# Substitutions in a minibinder against a DUF2345 domain-containing protein

The target, a DUF2345 domain-containing protein from Betaproteobacteria, presented two exposed β-strand edges, with hydrophobic side chains between them and loops and a helix nearby. A 64-residue minibinder covered this surface by pairing one of its own strands with each edge.

Target sequence: QNAGIKLFAGKGKVEIQAQSDSIEVTAQKSVKLLSATETIEIAADQEILLTSGGAYIRLKGGAIEIHAPGKIDVKGASHAFSGPASMGYPLPALPTSTHAAAMQYRYHDDEPVQGAKYVATLPDGSTREGVLDSQGRMHLEDVPAGAIKVELGPDARPYARKDTTSNPDYKGERLSEADIDSIINKHGGA

Starting binder: VSDFPDSERSVLILKIPKQKEIKSVTLFNDDGEKVAEIIVPPDSDDQVYVFRFKGGELVSVERR

The binder's first strand ran along target residues G146 to L152, and its second along A102 to H108. All structures and binding outcomes here were estimated by computation, and none was measured. Each step added substitutions to the incumbent, the best design up to that point.

## Step 1: V1N and S24I

V1N and S24I rendered the binder more potent in the predictions, and both were carried forward. In the second strand, I24 kept serine's backbone hydrogen bonding with target R106 and added packing against target H108 and H187. Position 1 made no stable contact in either form. A hydrophobic side chain at 24 was therefore the likelier cause, although it was not tested alone.

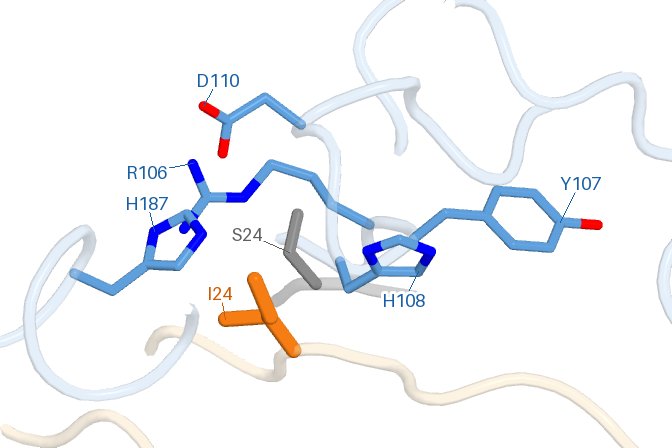
S24I near target R106, H108 and H187, with the old side chain gray, the new one orange and target residues blue. Each close-up shows one of several predicted models, with close polar atoms joined by dashes; the description keeps to bonds found in a majority of the models.

## Step 2: P17I and I24E

When introduced into the incumbent, P17I and I24E severely impaired predicted binding. Binder P17 had rested against target L152 and G153, and binder I24 against target H108 and H187. The variant could not be placed reliably, so its contacts were unknown. Losing proline's rigidity or putting a charge at 24 might each have done harm.

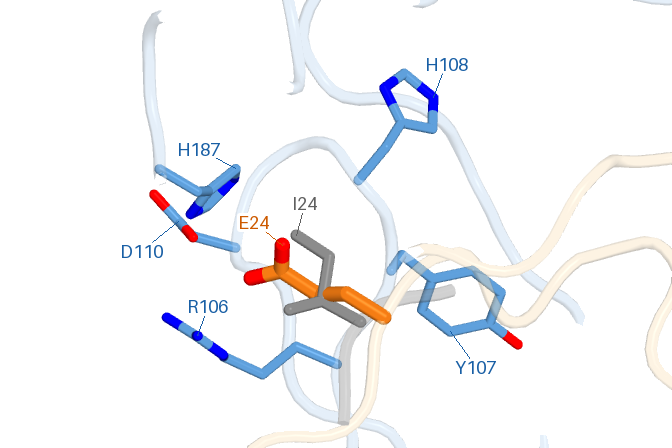
I24E laid onto the incumbent's pose, near target H108, D110 and H187.

## Step 3: I16D and P17N

The sequence containing I16D and P17N was predicted to bind far more loosely. Binder I16 had grazed target Y105 and L152, whereas aspartate lay against target P154. Binder N17 traded proline's packing for a hydrogen bond to target Y105. The binder shifted, and its first strand lost packing with target I148 and V150 and backbone pairing with V150. The new polar residues apparently could not compensate for disturbing that strand.

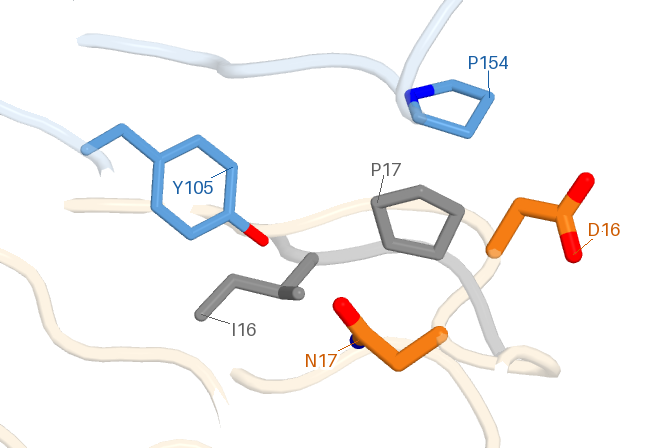
I16D and P17N near target Y105 and P154, with the old binder laid onto the new pose.

## Step 4: V11F, I13Q, K23W and P42E

The binder bearing V11F, I13Q, K23W and P42E underperformed the incumbent in predicted binding. Positions 11 and 13 kept their partners. Tryptophan at 23 reached target L152 but gave up lysine's hydrogen bond to target Y105, and position 42 lost a backbone hydrogen bond to target R174. The pose also moved, perhaps to accommodate the bulky ring, but no single substitution could be blamed.

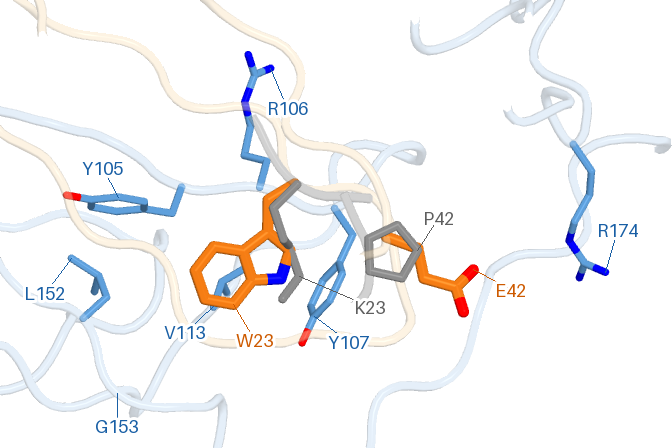
K23W and P42E with target Y105, Y107, L152 and R174.

## Step 5: L14R and D30V

L14R and D30V rendered the modelled binder much less potent, leaving no trustworthy pose. Binder L14 had sat among target M103, V150 and L152, while binder D30 had touched target H99 and hydrogen-bonded to the backbone of A100. Burying a charge among hydrophobic side chains is costly, which made arginine the stronger suspect.

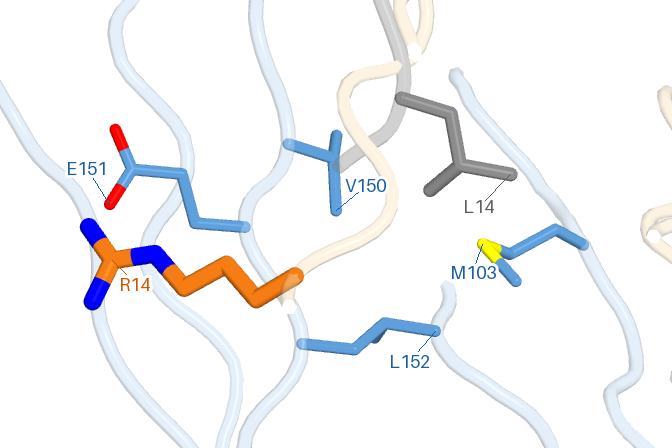
L14R laid onto the incumbent's pose, near target M103, V150 and L152.

## Step 6: F4Y and S10N

Introducing F4Y and S10N had essentially no effect on predicted binding. Neither aromatic residue at 4 held a steady contact. Binder S10 had brushed target G146, and asparagine only brushed that residue, H99 and A145, so the interface changed little.

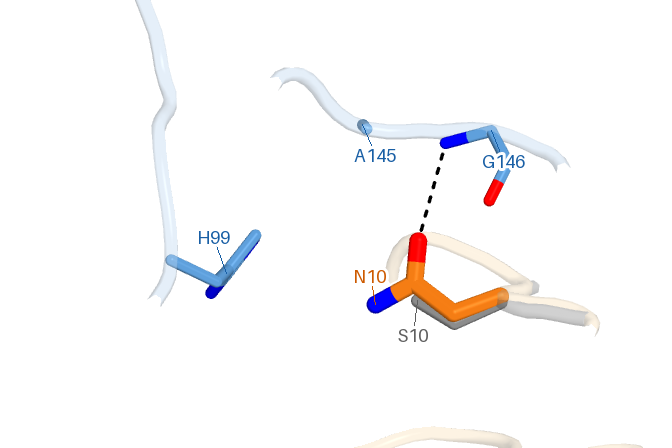
S10N near target H99, A145 and G146, with the old binder laid onto the new pose.

## Step 7: I13V and E37I

The sequence containing I13V and E37I was computed to bind more loosely. Binder V13 preserved backbone pairing with target I148 and V150 and packing against K149. Position 37, in the third strand, exchanged a salt bridge with target R106 for packing against H187. Either the smaller side chain at 13 or the branched hydrophobe at 37 might have been responsible.

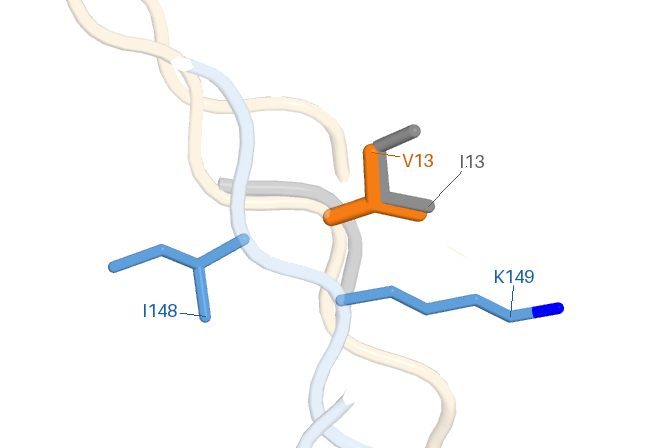
I13V near target I148 and K149, with the old binder laid onto the new pose.

## Step 8: F4L and S7L

The binder bearing F4L and S7L was predicted to perform like the incumbent. Both positions lay in the N-terminal loop and lacked stable target contacts before and after, so the leucines presumably had nothing to bury themselves against.

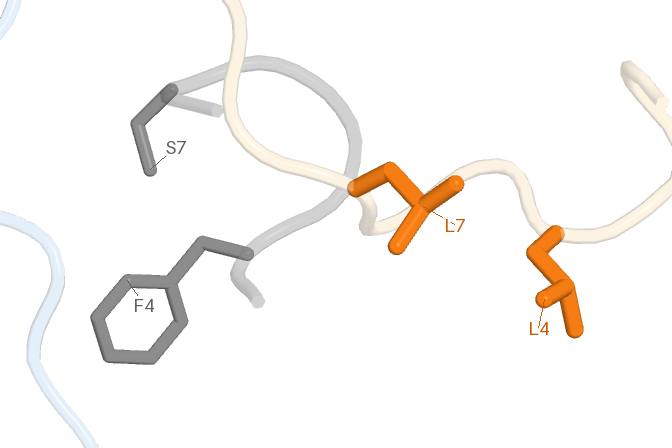
F4L and S7L, with the old binder laid onto the new pose and no target residue close enough to draw.

## Step 9: S2G and I24L

S2G and I24L rendered the binder neither more nor less potent in the predictions. Position 2 stayed unengaged. Binder L24 retained backbone pairing with target R106 but lost the packing against H108 and H187. Those particular contacts thus seemed dispensable, at least while position 24 remained hydrophobic.

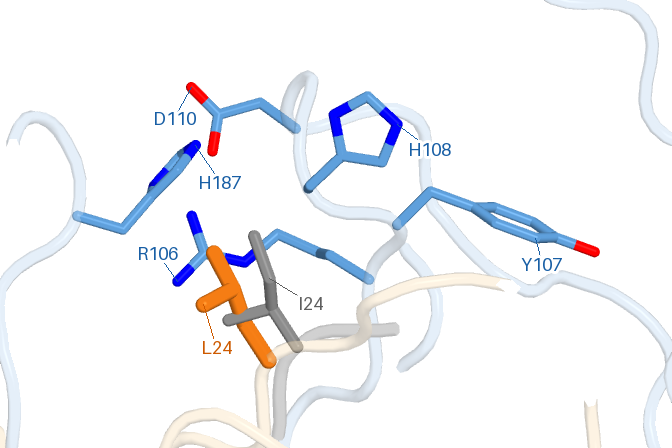
I24L near target R106, H108 and H187.

## Step 10: E21Q and E37M

When introduced together, E21Q and E37M left predicted binding about the same. Binder Q21 stayed against target Y107 but left Y159. Methionine at 37 only skimmed target R106 and H187 and could form no salt bridge, which suggested that glutamate's bridge was not essential.

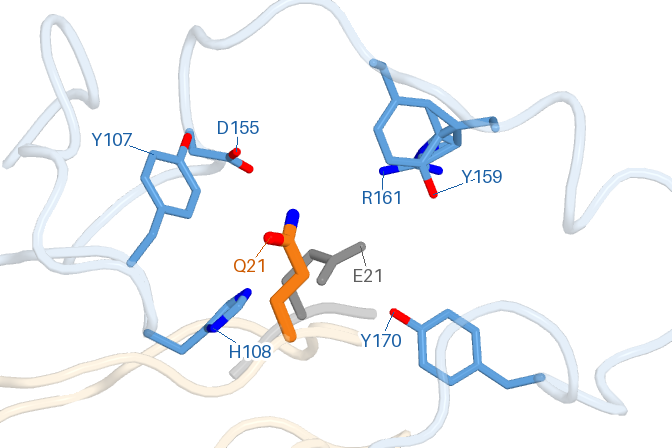
E21Q near target Y107, Y159 and R161.

## Step 11: L27H and E37L

The sequence containing L27H and E37L was predicted to bind far more loosely, and no dependable complex emerged. Binder L27 had packed against target M103, and binder E37 had paired with target R106. Since step 10 had tolerated losing that salt bridge, a polar histidine facing methionine was the more plausible problem, though leucine at 37 could have contributed.

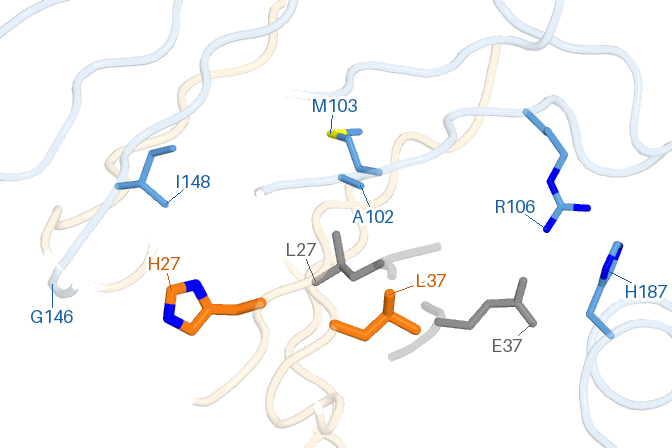
L27H and E37L laid onto the incumbent's pose, near target M103, R106 and H187.

## Step 12: D3S, P5F, L12F and G55N

The binder bearing D3S, P5F, L12F and G55N outperformed the incumbent in predicted binding and replaced it. Binder F12 kept leucine's contacts with target I148 and V150 and also reached M103, bridging the two target strands.

The N-terminal loop engaged as well. Binder F4 and F5 settled against target A101, and the backbones of binder S2 and F4 hydrogen-bonded to target A100, while binder D30 lost its contacts there. Binder S3 made only glancing contact, and N55 nothing stable. Fuller hydrophobic packing and the docked loop were both plausible causes, and this step could not separate them.

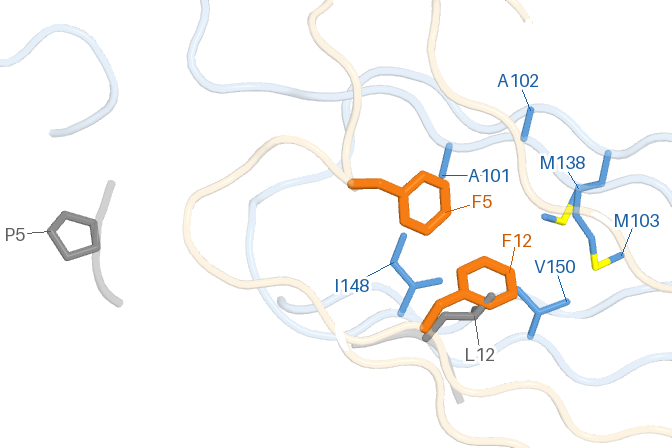
L12F and P5F near target A101, M103, I148 and V150.

## Step 13: N1H and S3V

N1H and S3V left the binder's predicted potency about the same, and the incumbent stayed. In a shifted pose, both positions moved from light contact around target H99 to light contact near target K13 and E15. The loop's backbone bonds to target A100 disappeared, possibly offset by new hydrogen bonds from binder E8 to target S97 and H99.

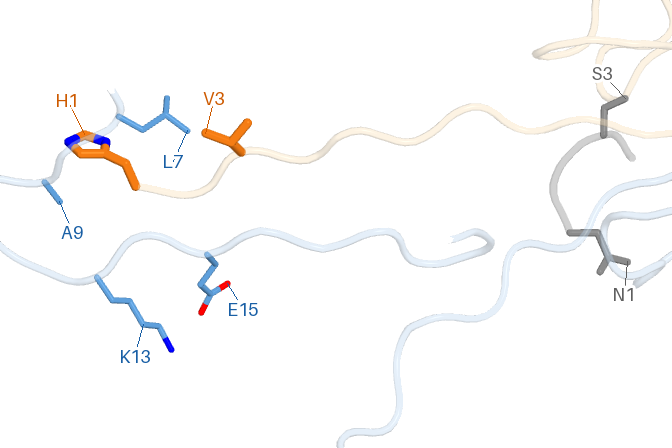
N1H and S3V near target L7, K13 and E15, with the old binder laid onto the new pose.

## Step 14: V11L and K23V

Introducing V11L and K23V had no appreciable effect on computed binding. Binder L11 kept all of valine's contacts. Binder V23 lost the hydrogen bond to target Y105 and the contact with V113 but still lay against Y105 and Y107. Packing against these tyrosines may have mattered more than lysine's charged tip.

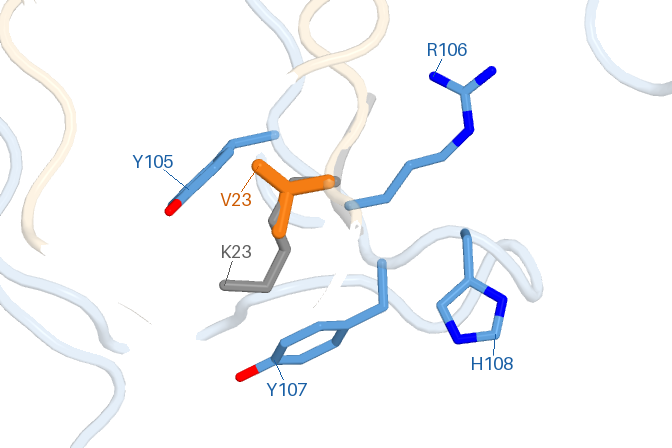
K23V near target Y105 and Y107, with the old binder laid onto the new pose.

## Step 15: S7P and R9E

The sequence containing S7P and R9E was predicted to bind more tightly and became the incumbent. Proline at 7 packed against target H99, which serine had only grazed, and binder N1 gained a hydrogen bond to that histidine's backbone. Position 9 lost its faint contact with target G146. Proline may have stiffened the loop in its bound shape, but an effect of the charge reversal could not be excluded.

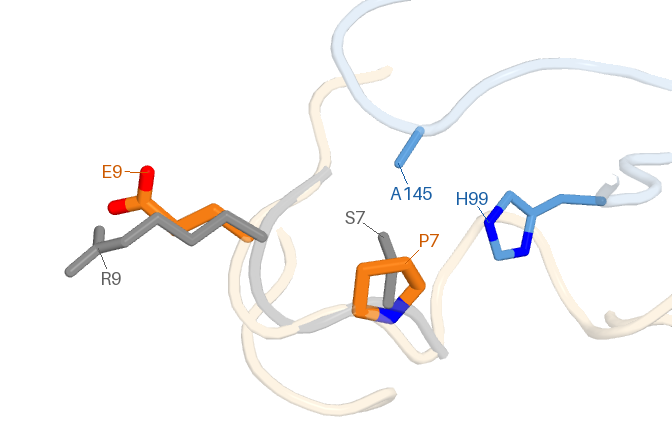
S7P and R9E with target H99 and A145, with the old binder laid onto the new pose.

## The final design and what the target wanted

The best design came from step 15 and carried V1N, D3S, P5F, S7P, R9E, L12F, S24I and G55N. Its predicted binding was far better than that of the starting binder, and its interface was modelled with confidence.

Final binder: NSSFFDPEESVFILKIPKQKEIKIVTLFNDDGEKVAEIIVPPDSDDQVYVFRFKNGELVSVERR

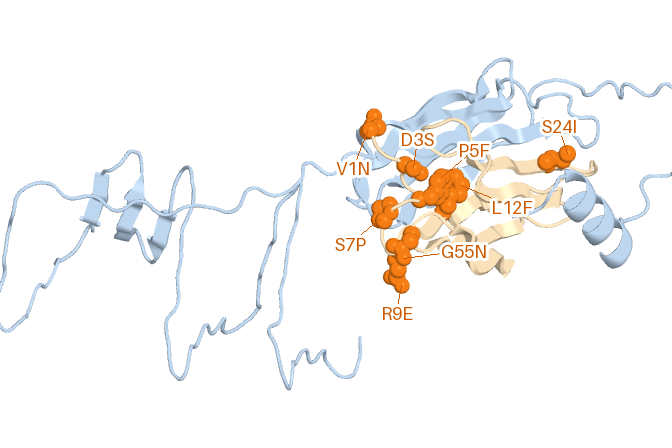
The final complex, with the target pale blue, the binder pale orange and side chains that differ from the start as orange spheres.

The predictions favored backbone pairing along both target edges, through binder positions 11, 13 and 15 on one side and 22, 24, 26 and 28 on the other. Between the edges, they favored hydrophobic side chains: binder F12, L14 and L27 together covered target M103, I148, V150 and L152. The best designs also had an aliphatic residue at 24 and a side chain at 23 able to lie against target Y105 and Y107. In the final design, binder F4, F5 and P7 held the N-terminal loop against target H99 to A101. The salt bridge from position 37 appeared optional.

The predictions argued against charged or polar replacements at binder positions 14, 16, 24 and 27, against replacing P17, and more tentatively against tryptophan at 23. Because every step combined substitutions, each of these preferences remained an inference.